This target is the tRNA(Arg) A34 adenosine deaminase TadA, from the Terrabacteria group, an enzyme that converts adenosine to inosine at the wobble position of an arginine tRNA. The sequence may be one domain of the protein.

Target sequence: MNDIEIMQLGIKEAEKTMAENMGGPFGAAIVKDGEVIAVSSNHVLANNDPTAHAEVEAIRSACRKLGTYDLSGCEIYATGYPCPMCLSAIIWANIKKVFVCGLPEDAEKIGFRDDFIYRYIQDRMQDKDTLEIVELDRKPAQELYEKYAAMNKIIY

The binder was a minibinder of 89 residues, and two of its helices faced the target.

Starting design: GSEAEKVRAFVEEVRREFFEVARKYGKDEDFMVPIDDLRVKLLVFEVKMMGVNIDDPKEKKKVEELVKELKEIKKELDELIKEIRKAEQ

Folding the sequences together gives this model.
Amino acid sequence: MNDIEIMQLGIKEAEKTMAENMGGPFGAAIVKDGEVIAVSSNHVLANNDPTAHAEVEAIRSACRKLGTYDLSGCEIYATGYPCPMCLSAIIWANIKKVFVCGLPEDAEKIGFRDDFIYRYIQDRMQDKDTLEIVELDRKPAQELYEKYAAMNKIIY
Amino acid sequence: GSEAEKVRAFVEEVRREFFEVARKYGKDEDFMVPIDDLRVKLLVFEVKMMGVNIDDPKEKKKVEELVKELKEIKKELDELIKEIRKAEQ
């Protein structure tokens, strides 16, 4: 299958699930070595889960299929441009290439926007009306991290 | 023609039946992976169908190959439903 056909897998899945009010009109497909590993769509409404974007769902499905948290060598096809949460999830999965179909302005026209999240990050997380970050005592966390390091556990 | 209508009806039957299984059992740890596998197979089939005119007699051989593929998907779906019903007993 070529890149356009692979993108159609996500589009078709999103068409089915949005018609059933399971989530917004967004799909994703993950491929490894020319094989389609997972195809998912937005399930925010069906799952009552604000993180159930198509990309996150596809990553979770691919990890289950492959039995690993590491999707090195995979590529992801996202029908819409990934939001900051999904971009971070893709990076954490060690996926190095994203194919996109719709652009941010296309999703914005129908009411799906994430520009305020990008702006918050660009402004170094200073806008308390968007999200207030309150620092507490660091010591308990530092002790926890030291215990983990002493156990010589995997770093990921 | 009538054969094209039968093919379209078969496609819709399999799509609808799979969707209901996935909606109900798609988060069940025992069935998540085989459901995800069938989703991929059915979606790949559907994209292949987009490239074929089932009303065109010149494409009869391609349509027959796709119908065979859909029958294999249906067989796998039926086996999965049987396994789900056993687990519910």

The site combined target helices rich in charge (Glu5, Lys12, Glu13, Lys16, Glu20, Arg64, Lys65) with a greasy strand, Val36 to Val39. Met1, Met22 and His43 lay in loops nearby. The structures and the binding outcomes below were all computed, not measured, and may be wrong. Each round started from the parent, the best design so far.

### Round 1: Val40Ser

The replacement Val40Ser was strongly disfavored by the calculation, and the parent stayed. Val40, on the binder's helix 2, had rested against Val36 and Ala38 of the target strand. With serine, the model settled on no trustworthy pose, so there were no new contacts to read. A likely reason is that serine's polar hydroxyl suits this greasy strand poorly.

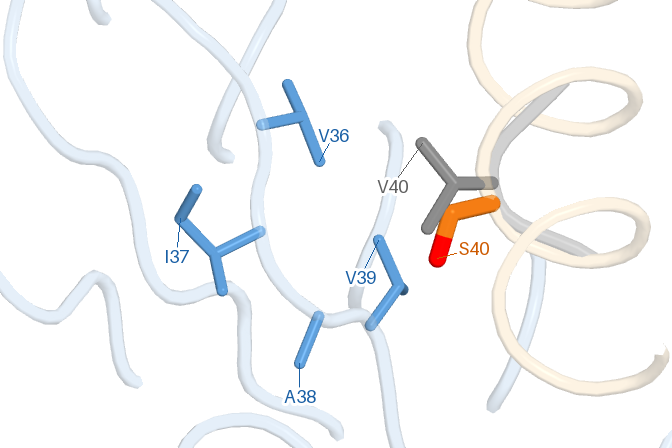
Val40Ser on the binder, with target residues Val36, Ile37, Ala38 and Val39. The close-ups each come from a single predicted structure, whose polar contacts are dashed; the text counts only contacts that most of the models share.

### Round 2: Arg39Tyr

Arg39Tyr was disfavored by the calculation, so the parent was kept. On helix 2, Arg39 had lain against the target's Glu13 and formed a salt bridge with it. The tyrosine version gave no reliable pose. Tyrosine has no positive charge to offer Glu13, which probably counted against it.

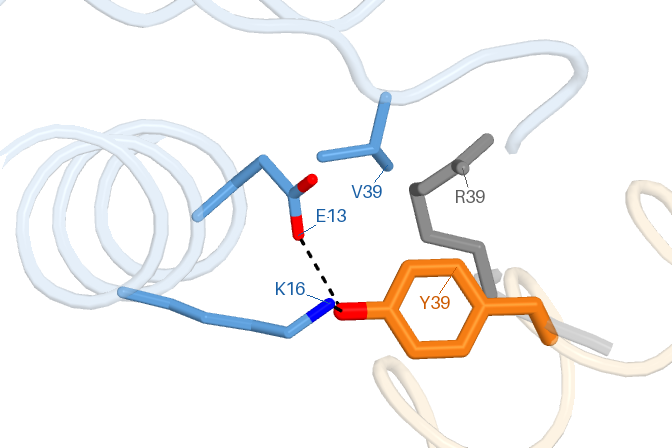
Arg39Tyr on the binder, with target residues Glu13, Lys16 and Val39.

### Round 3: Arg15Lys

The calculation disfavored Arg15Lys, and the parent did not change. Arg15, on helix 1, had sat close to the target's Lys16, like charge near like charge. Lys15 kept the positive charge and made no steady contact with the target. Elsewhere, the binder's Phe19 lost Glu20 and Met22, and Asp36 lost its salt bridge with Arg64. Arg39 gained a hydrogen bond to the backbone of Val39, while Leu43 reached Leu9 and Val44 reached Val36. The swap probably did nothing to ease the charge clash at Lys16.

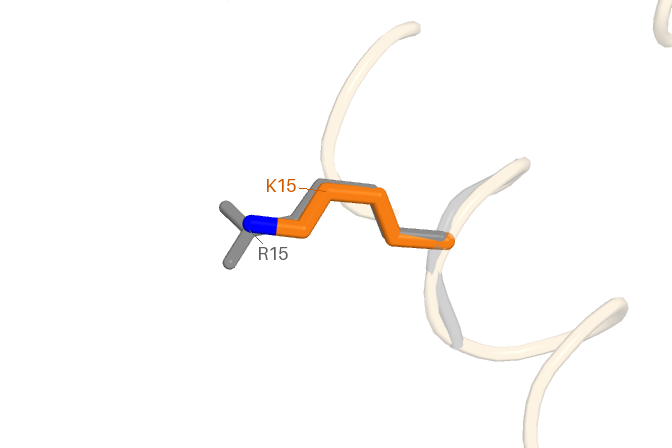
Arg15Lys, with the old binder laid onto the new pose and no target residue close enough to be drawn.

### Round 4: Val33Ile + Arg39His

This pair of helix 2 replacements was disfavored by the calculation and was not carried forward. Val33 had packed against the target's Arg64, but Ile33 only grazed it. At position 39, the salt bridge with Glu13 gave way to a hydrogen bond from histidine. Phe19 also lost its contacts with Glu20 and Met22. A weaker hold on Glu13 may have contributed, since histidine is mostly uncharged at neutral pH, but the two changes were not tested apart.

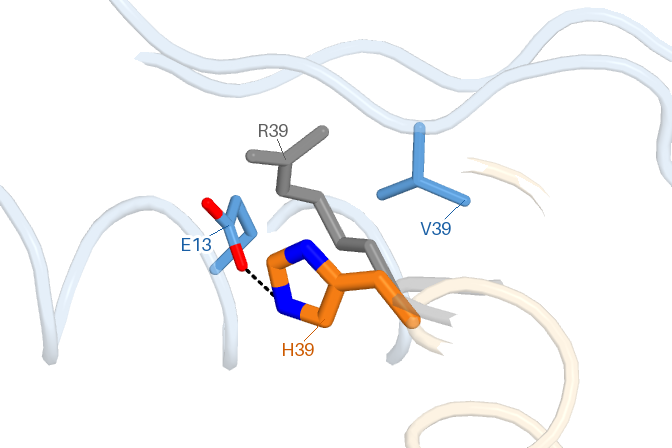
Arg39His on the binder, with target residues Glu13 and Val39.

### Round 5: Asp37Ala

Asp37Ala came out strongly disfavored by the calculation, leaving the parent in place. Asp37 of helix 2 had packed against the target's Lys65 and paired with it in a salt bridge. No dependable pose emerged with alanine, whose small, neutral side chain cannot replace that charge pairing, the probable reason for the result.

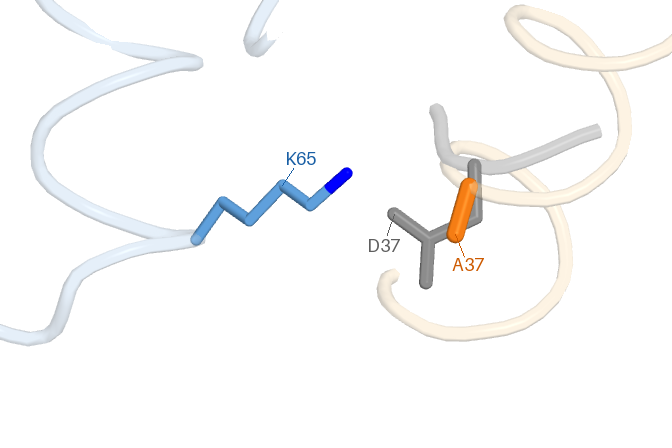
Asp37Ala on the binder, with target residue Lys65.

### Round 6: Asp37Gln

At the same position, Asp37Gln was disfavored by the calculation, though less severely than alanine had been. The parent was retained. Glutamine is polar but uncharged, so it could not form the salt bridge with Lys65, and again the model gave no pose worth interpreting. The negative charge itself seems to matter here.

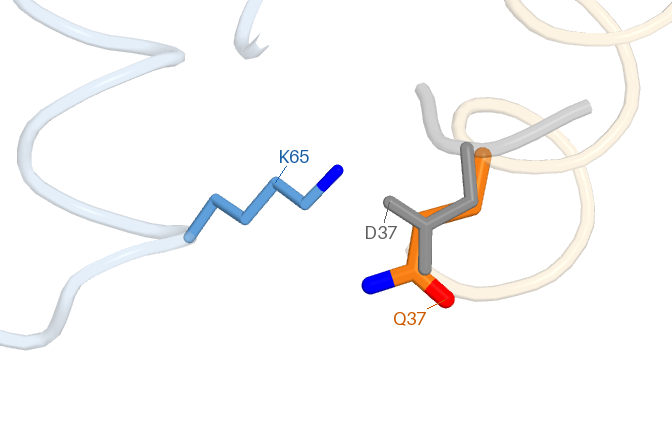
Asp37Gln on the binder, with target residue Lys65.

### Round 7: Leu43Ala

Leu43Ala was favored by the calculation and became the new parent. Leu43, on helix 2, had touched Lys12, Glu13 and Val39 of the target. Ala43 kept only Val39, and the neighboring Glu46 no longer packed against Lys12. Contacts were lost, so the contact list does not explain the gain. One possibility is that a smaller side chain fits better beside the strand.

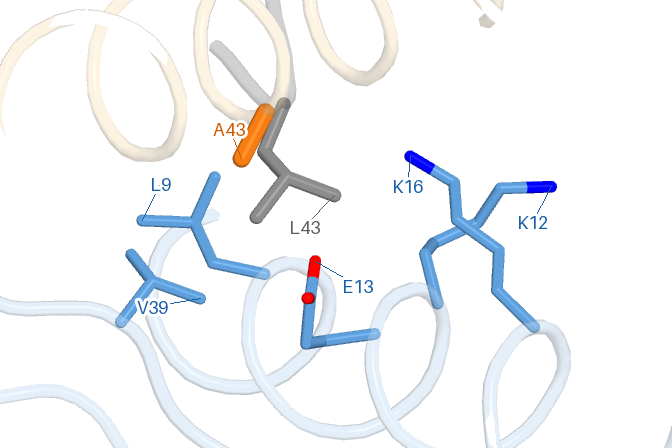
Leu43Ala on the binder, with target residues Leu9, Lys12, Glu13, Lys16 and Val39.

### Round 8: Lys27Asn + Glu46Gln

The calculation disfavored this combination, and the Ala43 parent stood. In that parent, Lys27, in a binder loop, formed a salt bridge with the target's Glu57, and Glu46 formed one with Lys16. Asn27 instead made a hydrogen bond to Asn47, and Gln46 made one to Lys16. Two charge pairs had been exchanged for neutral hydrogen bonds, a plausible cause, although the round cannot say which mattered more.

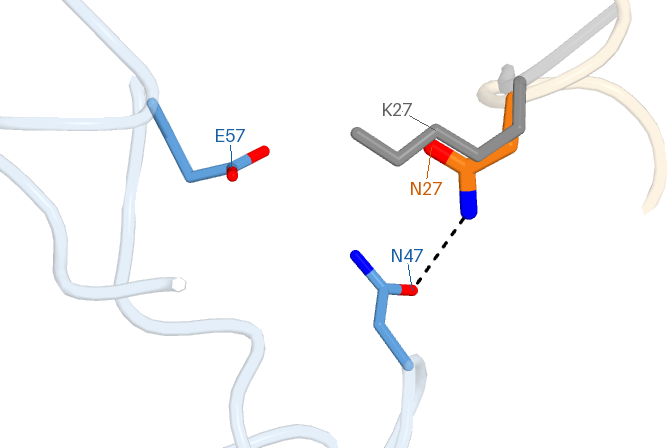
Lys27Asn on the binder, with target residues Asn47 and Glu57.

### Round 9: Phe19Ala + Met32Val

This double replacement was neither favored nor disfavored by the calculation, and the parent was kept. Phe19, on helix 1, had packed against Glu20 and Met22, whereas Ala19 scarcely met Glu20. Val32 still lay against Arg64, as Met32 had. Arg23 picked up Met22, and Lys27 exchanged its salt bridge with Glu57 for packing on Asn47. The new contact at Met22 may have offset the loss of the aromatic ring.

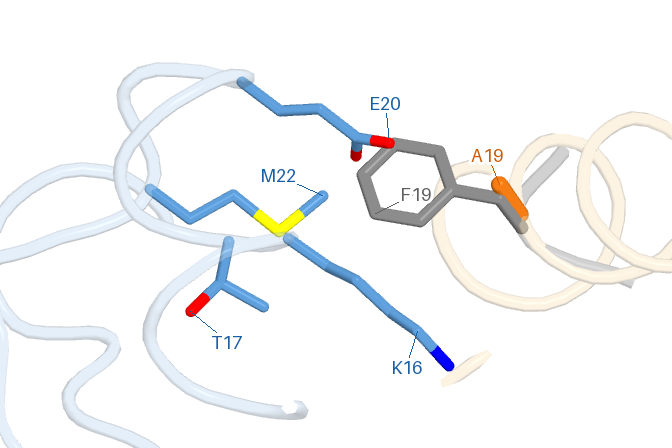
Phe19Ala on the binder, with target residues Lys16, Thr17, Glu20 and Met22.

### Round 10: Phe19Val + Asp36Ser

Phe19Val with Asp36Ser was strongly disfavored by the calculation, so the parent remained. Val19 held on to Glu20 but lost Met22. On helix 2, Asp36 had made a hydrogen bond to Ser61 and a salt bridge with Arg64, while Ser36 was left with a faint contact to Ser61. Lys27 again gave up Glu57 and packed on Asn47. Loss of the charge pairing with Arg64 is a reasonable suspect, but the pair was not separated.

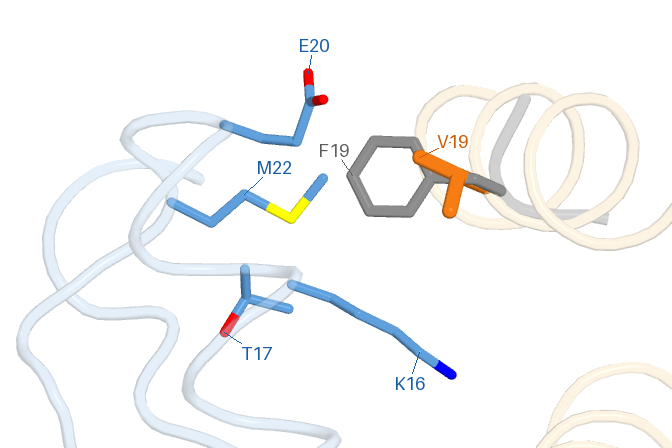
Phe19Val on the binder, with target residues Lys16, Thr17, Glu20 and Met22.

### Round 11: Val47Ala

Val47Ala was disfavored by the calculation and went no further. Val47, on helix 2, had packed against Met1, Glu5, Gln8 and Leu9 of the target. Ala47 kept only light contact with Met1 and Leu9. The shorter side chain probably left this patch underfilled.

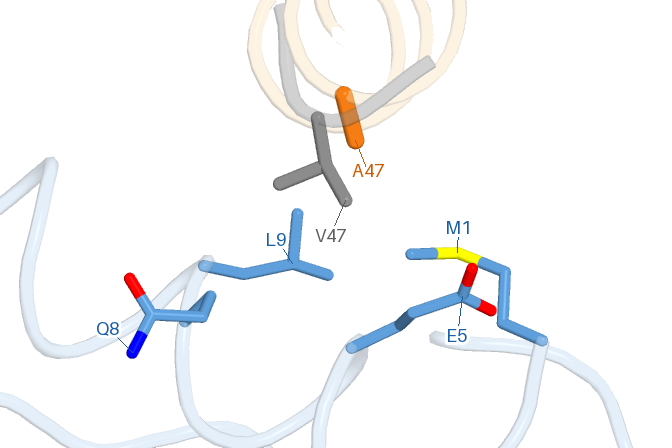
Val47Ala on the binder, with target residues Met1, Glu5, Gln8 and Leu9.

### Round 12: Arg15Ile

Arg15Ile was favored by the calculation and joined Ala43 in the new parent. The arginine had placed a positive charge near the target's Lys16, and Ile15 packed against that same lysine without one. Relief from the like-charge repulsion is the likely explanation, and it agrees with the earlier lysine result.

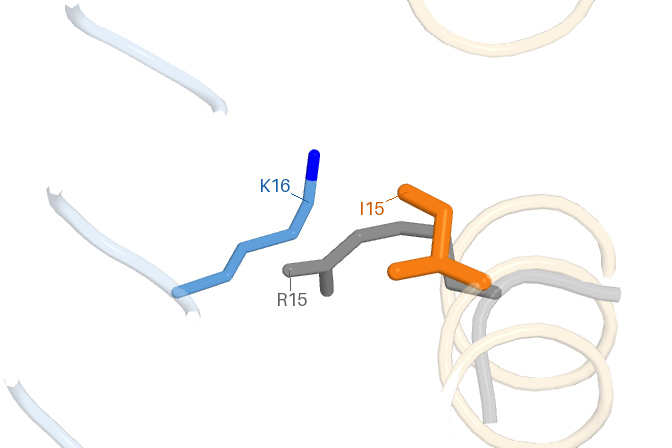
Arg15Ile on the binder, with target residue Lys16.

### Round 13: Glu46Tyr

Glu46Tyr was strongly disfavored by the calculation, and the parent was unchanged. Glu46 had formed a salt bridge with the target's Lys16. Tyr46 packed on Lys12 instead, while Phe19 shifted from Glu20 and Met22 to Glu13, and Met50 lost Gln8. An aromatic ring carries no negative charge to answer these lysines, which probably explains much of the drop.

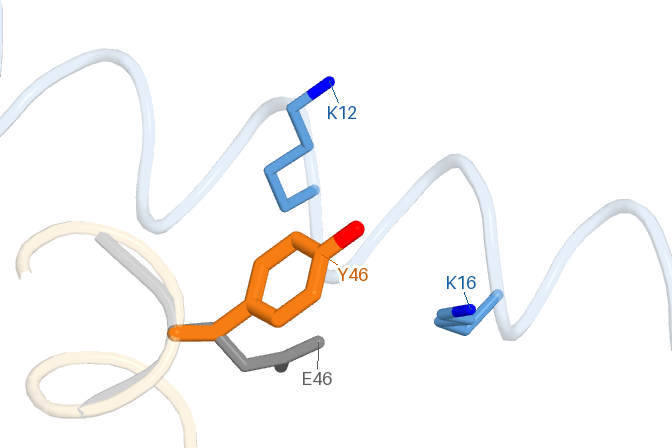
Glu46Tyr on the binder, with target residues Lys12 and Lys16.

### Round 14: Phe19Met + Ala22Val

This helix 1 pair was favored by the calculation and became the parent. Phe19 had packed on Lys16, Glu20 and Met22; Met19 packed on Lys16, Thr17 and Met22. Ala22 had made no steady contact, but Val22 reached Met22. Arg23 also gained Met22, Val40 gained Val39 and Glu46 gained Lys12, while Val44 lost Val36. Extra nonpolar contact around Met22 may have helped, though the two changes cannot be credited separately.

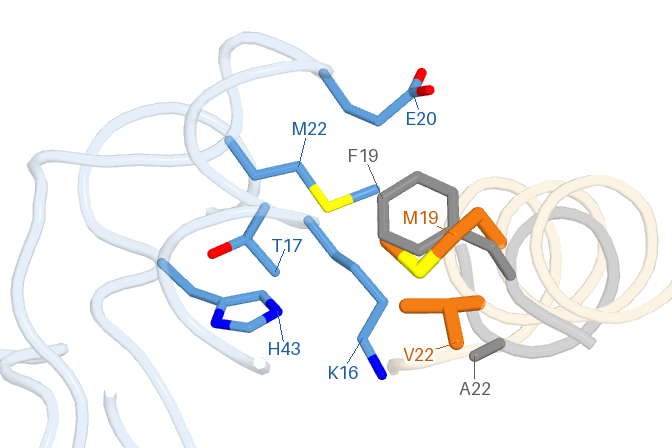
Phe19Met and Ala22Val on the binder, with target residues Lys16, Thr17, Glu20, Met22 and His43.

### Round 15: Phe10Trp

Phe10Trp left the calculation essentially indifferent, and the parent stayed. Neither Phe10 nor Trp10, on helix 1, made steady contact with the target, which fits the lack of effect.

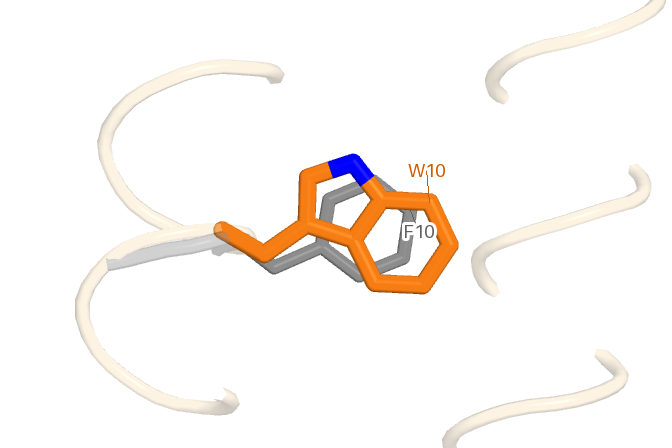
Phe10Trp on the binder, with no target residue close enough to be drawn.

The best design was therefore the parent from round 14, carrying Arg15Ile, Phe19Met, Ala22Val and Leu43Ala. It was strongly favored over the starting design by the calculation, with a confident predicted interface.

Final design: GSEAEKVRAFVEEVIREFMEVVRKYGKDEDFMVPIDDLRVKLAVFEVKMMGVNIDDPKEKKKVEELVKELKEIKKELDELIKEIRKAEQ

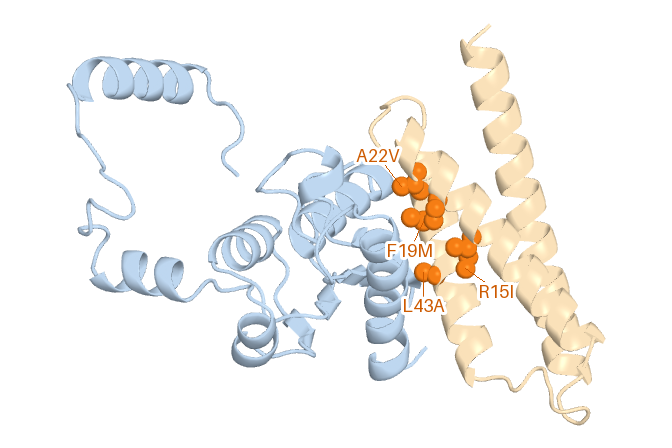
The whole final complex, with the target in pale blue, the binder in pale orange and the side chains that differ from the start as orange spheres.

### What this target wants from a binder

The predictions favor a helix 2 that is greasy where it meets the strand and charged around it. Position 40 wants a nonpolar side chain such as valine, not serine. Position 47 wants valine's bulk against Met1, Glu5, Gln8 and Leu9, while position 43 does better with alanine than with leucine.

Charges should oppose those of the target. Asp37 should stay acidic to meet Lys65, as both neutral substitutes were disfavored. Glu46 suits Lys16: tyrosine failed there alone, and glutamine only alongside another change. Arg39 suits Glu13, and Asp36 probably matters for Ser61 and Arg64, though it was tested only in a pair.

On helix 1, position 15 should avoid positive charge near Lys16, and isoleucine serves well. Methionine at 19 with valine at 22 is favored as a pair near Met22, with the share of each unknown. Position 10 appears to matter little to binding, at least between phenylalanine and tryptophan.